Scientist: An asparagine sits between an aspartate and an arginine in a loop of our target, an amino acid decarboxylase from Verrucomicrobiota. An antibody Fv faces that loop.

The target sequence is: MDYGIQLGRRFRALKAWVIWRSLGRQGIMARLREQIRLANLLADWIKTDNRFELAARVSMGVVCFRFVGANEKKLDNLNSELVEQINASGRAYLTQTKLRGRTVMRVGFGNVLTTEGHVRKVWQIIQETASKL

The starting Fv is: VH: EVQLQESGPSLVKPSQTLSLTCSVTGDSISSGRWSWIRKFPGNKLEYMGYIDIVEDTYYHPSLKSRISITRDTSKNQYYLQLNSVTTEDTATYYCARRQNEYWGQGTSVTVSS VL: DIVLTQSPATLSVTPGDSVSLSCRASQSVINYLHWYQQKSHESPRLLIKYATELESGIPSRFSGSGSGTDFTLSINSVETEDFGMYFCQQLVEIHTTFGGGTKLEIK

Backbone model:
């Protein structure tokens, strides 16, 4: 009786393993599609806040954007300061780069930014920090 | 440093298409948002719309069926096309950078027979 | 649409007077409100960004105050070059709107 139950579990475990291997590939594809969706969601939110503008097309799960809520002369320093303040808070991580001679901010999507809730918190932190500039 | 200059016809007949050009110097139109704004007789200002870095556009809801904003980054110019104009489209038309810190000098357009 | 109501429509003053111009929003715009000056035959000139931030190159006699729905542009000791139209603009929404303007004219 116990052997019959254990044998049934072994066959289900084998089927589950085959399903998991196939689902693993599908799961990886679904994860990559979700990262792209989340990047575009952040980009859409950025477009609705007049203090910011996109600096490039969303590409490969990376969002580049720029704070523009101050005089042009101040913007490079303020974008660097914004990145530094956000990163120093430990609540989010951004990088900075130059595009066409202007300092811009980058958010890369990976394991940390895997849910809409995480992305929304990062966006809120960006907006909160910008309000204190 | 950034300068914007409007150009185009000053007189357009009803039902025709109004086409304006904004020439930009001192900045690249390939980044940021670039706008069209008009001022009616009586000093009412209307934000018409913009074109952004990825060539996405926003248009005023009342104009959405008639307006087109496009750009040519090789000439550093962006364009307004307003179809099927009426006398109510008589206005001074301005191009402006999105934050409105830089405006063109404006071009007066009259729609009349 | 967010409606911005500017008052008064016309304000007649003598150079040297101090004045305040009002902009009231139909709903909160937080601090996303700009002030512009437009003199005759000129393009609009940005004066104040984000309710209170003086734009570079604008004289310090101009100042902005307020938040939410009630905003004020103040000019301390009006100069002859200040006469013209003044507009407010809300930028809290993608569909930005302007006030109807206040004409500042010589008495």
């Amino acid at each position: 009786m116990d052997y019959g139950i254990q044998l049934g579990r072994r066959f289900r475990a084998l089927k589950a393993w085959v399903i998991w291997r196939s689902l693993g590939r599908q799961g990886i594809m679904a994860r990559l599609r979700e990262q792209i969706r989340l990047a575009n969601l952040l980009a859409d939110w950025i477009k609705t806040d007049n203090r910011f503008e996109l600096a490039a097309r969303v590409s490969m799960g990376v969002v580049c954007f720029r704070f523009v809520g101050a005089n042009e002369k101040k913007l490079d320093n303020l974008n660097s300061e914004l990145v530094e303040q956000i990163n120093a808070s430990g609540r989010a991580y951004l990088t900075q780069t130059k595009l066409r001679g202007r300092t811009v901010m980058r958010v890369g999507f990976g394991n940390v930014l895997t849910t809409e809730g995480h992305v929304r918190k990062v966006w809120q932190i960006i907006q909160e920090t910008a309000s204190k500039l | 440093e950034v300068q914007l200059q409007e150009s185009g016809p000053s007189l357009v007949k009803p039902s025709q298409t109004l086409s304006l050009t904004c020439s930009v110097t001192g900045d690249s139109i390939s980044s940021g948002r670039w706008s069209w704004i008009r001022k009616f007789p009586g000093n009412k200002l209307e934000y018409m719309g913009y074109i952004d870095i990825v060539e996405d556009t926003y248009y005023h809801p009342s104009l959405k069926s008639r307006i087109s904003i496009t750009r040519d980054t090789s000439k550093n110019q962006y364009y307004l096309q307003l179809n099927s104009v009426t006398t109510e489209d008589t206005a001074t038309y301005y191009c402006a950078r999105r934050q409105n810190e830089y405006w063109g000098q404006g071009t007066s357009v009259t729609v009349s027979s | 649409d967010i409606v911005l109501t500017q008052s008064p429509a016309t304000l007649s003053v003598t150079p040297g007077d101090s004045v305040s111009l009002s902009c009231r929003a139909s709903q909160s715009v937080i601090n996303y409100l700009h002030w512009y000056q437009q003199k005759s035959h000129e393009s609009p000139r940005l004066l104040i960004k984000y309710a209170t931030e003086l734009e570079s190159g604008i004289p310090s006699r101009f100042s902005g105050s307020g938040s939410g729905t009630d905003f004020t542009l103040s000019i301390n000791s009006v100069e002859t070059e200040d006469f013209g139209m003044y507009f407010c603009q809300q930028l809290v929404e993608i569909h930005t709107t302007f006030g109807g303007g206040t004409k500042l004219e010589i008495k």

Colleague: That is Asn50. Numbering runs sequentially along each chain; antibody residues carry HC or LC, for heavy or light chain, and the rest are the target's. All structures and outcomes here come from comparing computed models, not from measurement. The best design so far is our template.

Scientist: How does the HC Asp52Trp/LC Tyr50Glu mutant rank against the template?

Colleague: Below it, by prediction. HC Asp52 only grazes Lys47, while LC Tyr50 rests on Gly69. The mutant has no reliable modelled placement, so neither change can be singled out.

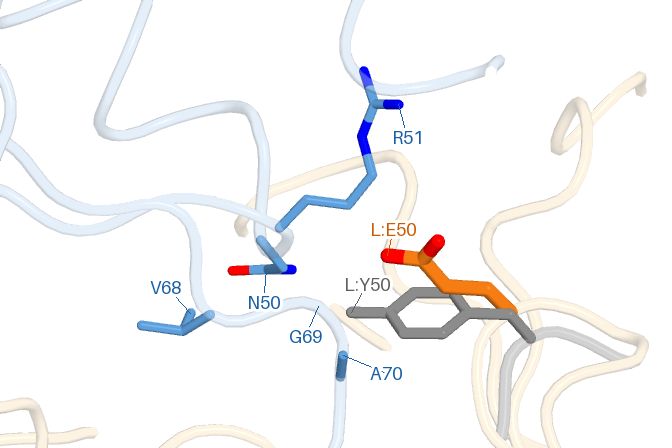
LC Tyr50Glu near Gly69 and Ala70, with the old side chain gray, the new one orange and target residues blue. The close-ups each come from a single predicted structure, whose polar contacts are dashed; some don't hold up in repeat predictions, and the text doesn't count them.

Scientist: Does HC Ile53Tyr damage the interface?

Colleague: Yes, predicted binding suffers. In CDR-H2, HC Ile53 lies against Leu54 and Ala55. With tyrosine the docking is uncertain; perhaps the ring is too large for that patch.

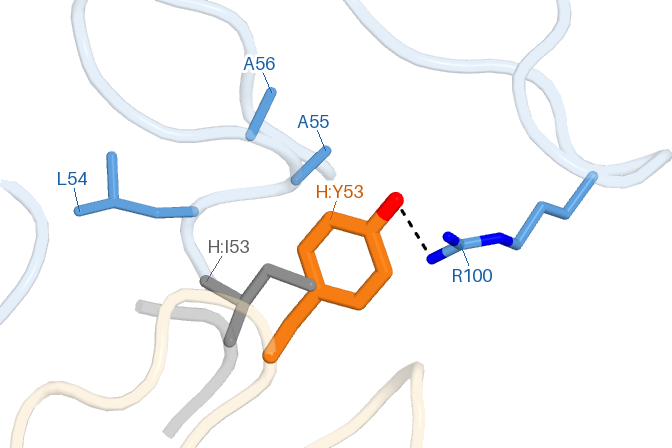
HC Ile53Tyr beside Leu54 and Ala55.

Scientist: Does LC Glu55Thr make the antibody stickier?

Colleague: No, it is predicted to be about equally sticky. This CDR-L2 glutamate just brushes Asn71 and threonine makes no lasting contact, so little seems at stake.

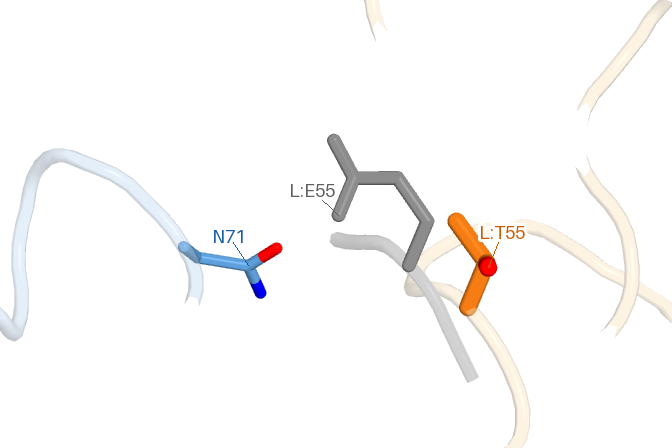
LC Glu55Thr near Asn71.

Scientist: Where does HC Val54Lys rank?

Colleague: Lower, in the predictions. HC Val54 leans on Arg57 and hydrogen-bonds to it through its backbone. The mutant finds no convincing placement, possibly because lysine puts a positive charge beside Arg57 and Lys47.

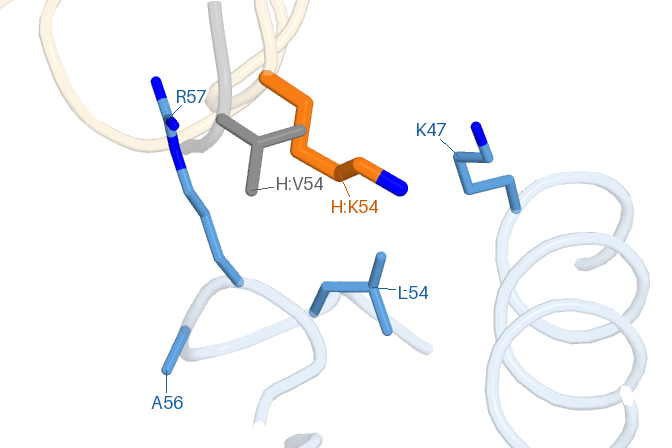
HC Val54Lys near Arg57 and Lys47.

Scientist: Does HC Arg98Lys/LC Tyr50Arg harm the interface?

Colleague: Yes, modelled binding suffers. HC Arg98, in CDR-H3, hydrogen-bonds to Asn50, and LC Tyr50 covers Gly69. Both are replaced and the docking becomes unclear, so the blame cannot be divided.

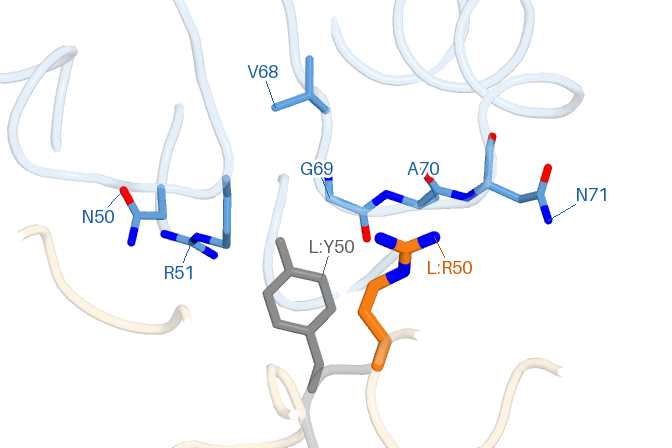
LC Tyr50Arg near Arg51, Gly69 and Ala70.

Scientist: Is HC Asp56Val any stickier?

Colleague: No, it is expected to be less sticky. HC Asp56 forms a salt bridge with Lys47. The mutant cannot be placed with confidence, plausibly because valine offers the lysine no polar partner.

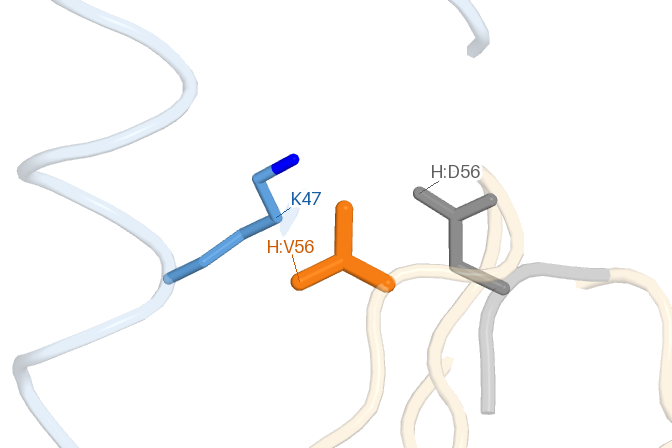
HC Asp56Val beside Lys47.

Scientist: How does HC Ser28Glu/HC Ile53Trp compare?

Colleague: It is predicted to fall below the template, with no dependable docking. HC Ser28 has no stable contact to lose. Tryptophan may crowd Leu54 and Ala55, as suspected for tyrosine, but it is not isolated here.

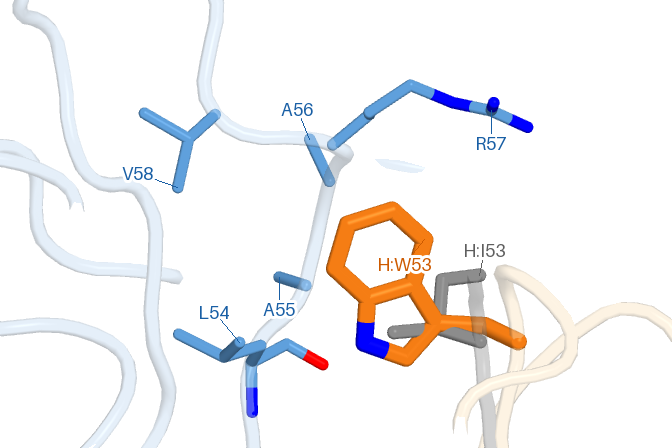
HC Ile53Trp near Leu54, Ala55 and Ala56.

Scientist: Does LC Glu55Gln/LC Val92Phe hurt the interface?

Colleague: No, predicted binding holds. Glutamine gives up a faint touch on Asn71. In CDR-L3, valine skims Thr48 and Asn50, and phenylalanine skims only Asn50. LC Tyr50 gains a hydrogen bond to the Val68 backbone, without evident benefit. The template stays.

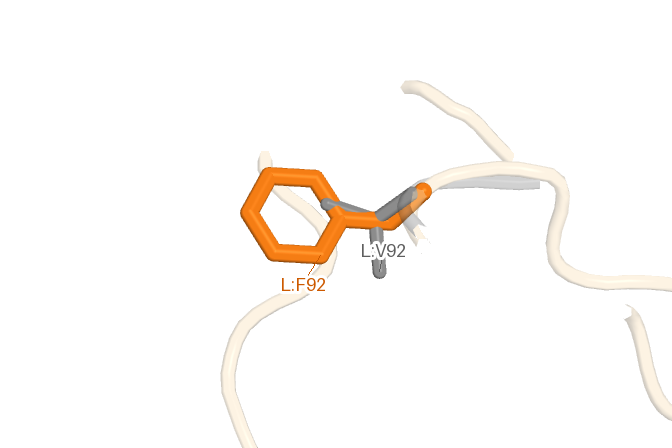
LC Val92Phe, with the old binder laid onto the new pose and no target residue close enough to draw.

Scientist: Does LC Ile94Ser make it stickier?

Colleague: Yes, far stickier by prediction, and it becomes the template. Isoleucine hardly reaches Lys47. Serine hydrogen-bonds to the backbones of Lys47, Asp49 and Asn50, and nestles against Thr48, making a backbone-to-backbone bond with it. A small hydroxyl side chain seems to suit the exposed backbone where helix turns into loop. The antibody also shifts: HC Arg98 trades its Asn50 bond for a salt bridge with Glu72, and an unfavorable like-charge pairing with Arg102 passes from HC Arg97 to HC Arg98.

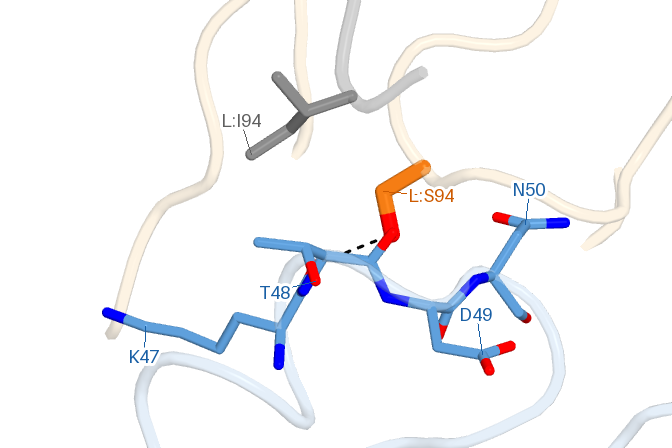
LC Ile94Ser beside Lys47, Thr48, Asp49 and Asn50.

Scientist: Where does LC Val92Leu stand?

Colleague: Above the template in the predictions, so it is carried forward. In the shifted complex, LC Val92 bonds backbone to backbone with Asn50. Leucine keeps that and also presses against Arg51, presumably through its longer reach.

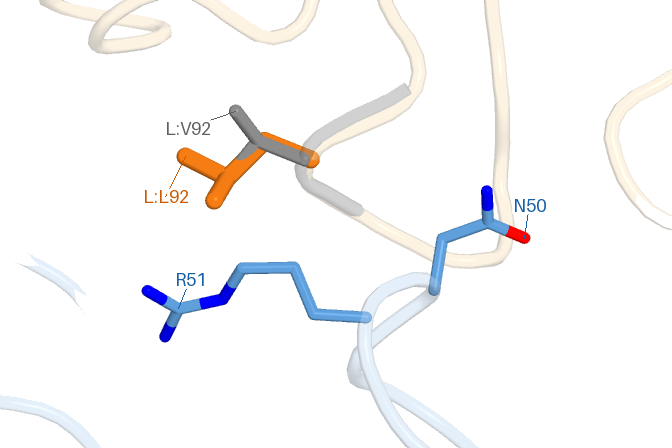
LC Val92Leu beside Asn50 and Arg51.

Scientist: Does HC Asp56Ser/LC Asn31Lys damage the interface?

Colleague: No, predicted binding benefits, and both changes join the template. Serine replaces the Lys47 salt bridge with a hydrogen bond, so a neutral polar partner appears sufficient. The new CDR-L1 lysine brushes Leu133, where asparagine had no steady partner, and HC Tyr58 settles against Thr48. Neither change can claim the credit alone.

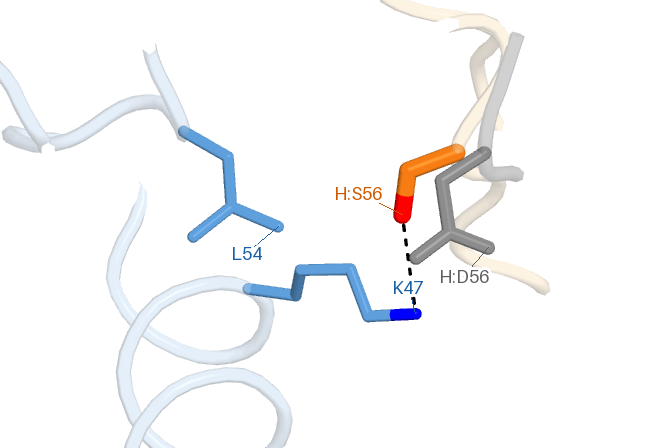
HC Asp56Ser near Lys47 and Leu54.

Scientist: Is LC Tyr50Phe/LC Ser94Leu stickier?

Colleague: No, it is predicted to be far less sticky. Phenylalanine keeps tyrosine's contacts with Gly69 and Ala70. Leucine still meets Thr48 but loses all of serine's hydrogen bonds, and the heavy chain loses contacts with Lys47, Thr48 and Asn50. That points toward the leucine, though the changes come together.

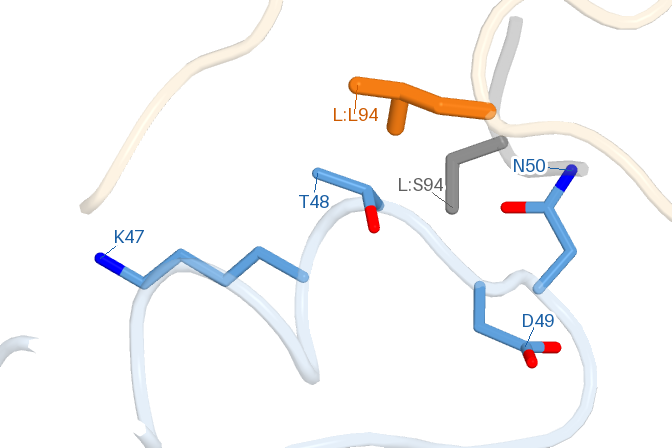
LC Ser94Leu beside Lys47, Thr48, Asp49 and Asn50.

Scientist: How does LC Leu92Val/LC Ser94Gly rank?

Colleague: Below the template, as modelled. Valine only skims the loop, losing the Asn50 bond and the close fit on Arg51. Glycine keeps the backbone bond to Thr48 but has no hydroxyl for the others. Either loss could matter.

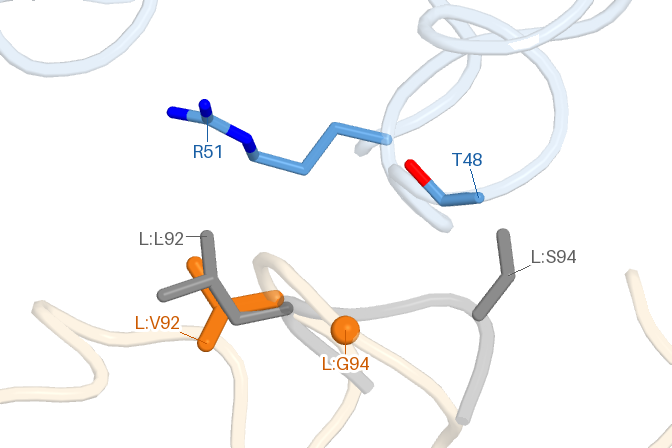
LC Leu92Val/LC Ser94Gly near Thr48 and Arg51, with the old binder laid onto the new pose.

Scientist: Does LC Ser94Ile harm the interface?

Colleague: Yes, predicted binding suffers. Isoleucine lies against Lys47, Thr48 and Asn50 and keeps the Thr48 backbone bond, but the hydroxyl's bonds vanish, as does a salt bridge from HC Glu55 to Arg57. This single change suggests that nonpolar contact cannot replace those hydrogen bonds.

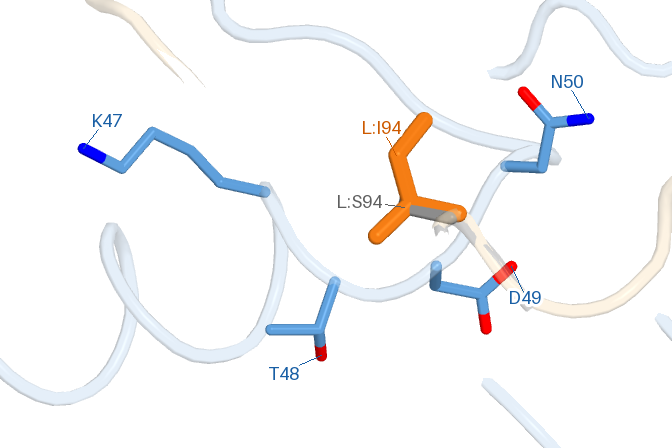
LC Ser94Ile beside Lys47, Thr48, Asp49 and Asn50.

Scientist: Does HC Val54Asp/LC Glu93His make it stickier?

Colleague: No, far less sticky in the predictions. Aspartate gains a salt bridge to Lys47 and a backbone bond to Arg57, but gives up valine's snug contact with Ala56 and Arg57. Histidine, like glutamate, only grazes Thr48 and Asn50. Meanwhile HC Arg33 loses its bonds to the Asn50 and Phe52 backbones, and HC Arg71 nears the like-charged Arg57. Those rearrangements may outweigh the gains, but neither change is isolated.

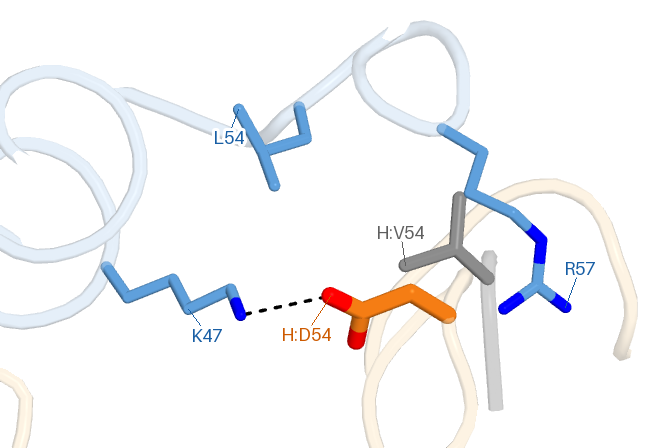
HC Val54Asp near Lys47, Leu54 and Arg57, with the old binder laid onto the new pose.

Scientist: Where does HC Arg98Lys rank by itself?

Colleague: Level with the template by prediction, so it is not kept. Arginine sits near the like-charged Arg102, whereas lysine forms a salt bridge with Glu72. HC Ser31 loses its backbone bond to Arg102, perhaps cancelling the gain.

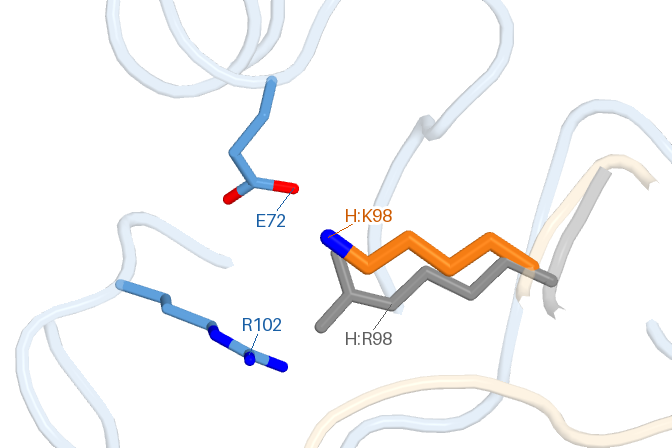
HC Arg98Lys near Glu72 and Arg102.

Scientist: Which design is best overall?

Colleague: The one carrying HC Asp56Ser/LC Asn31Lys/LC Val92Leu/LC Ile94Ser. It has a confidently modelled interface and is predicted to bind far better than the start.

Its sequence is: VH: EVQLQESGPSLVKPSQTLSLTCSVTGDSISSGRWSWIRKFPGNKLEYMGYIDIVESTYYHPSLKSRISITRDTSKNQYYLQLNSVTTEDTATYYCARRQNEYWGQGTSVTVSS VL: DIVLTQSPATLSVTPGDSVSLSCRASQSVIKYLHWYQQKSHESPRLLIKYATELESGIPSRFSGSGSGTDFTLSINSVETEDFGMYFCQQLLESHTTFGGGTKLEIK

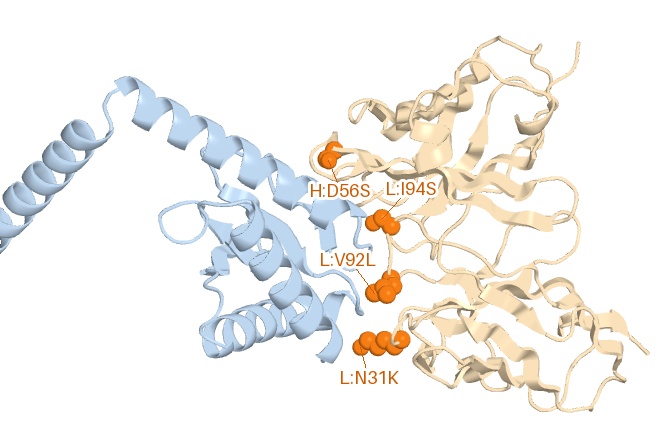
The whole final complex, with the target pale blue, the binder pale orange and side chains that differ from the start as orange spheres.

Scientist: So what does this target want from a binder?

Colleague: The predictions favor hydrogen bonds to the stretch from Lys47 to Asn50, especially its backbone. Serine at LC 94 is the clearest preference, with HC Arg33 and HC Gln99 also holding Asn50. They favor leucine at LC 92 against Arg51 and a polar partner for Lys47 at HC 56. The best design also keeps compact nonpolar side chains at HC 53 and 54, over Ala55 to Arg57, and an aromatic ring at LC 50, over Gly69 and Ala70. LC 55 and HC 98 tolerate the replacements tried.

The predictions argue against nonpolar side chains at LC 94 or HC 56, large rings at HC 53 and lysine at HC 54. Aspartate at HC 54, glycine at LC 94 and charges at LC 50 also look unpromising, though each appears only alongside another change.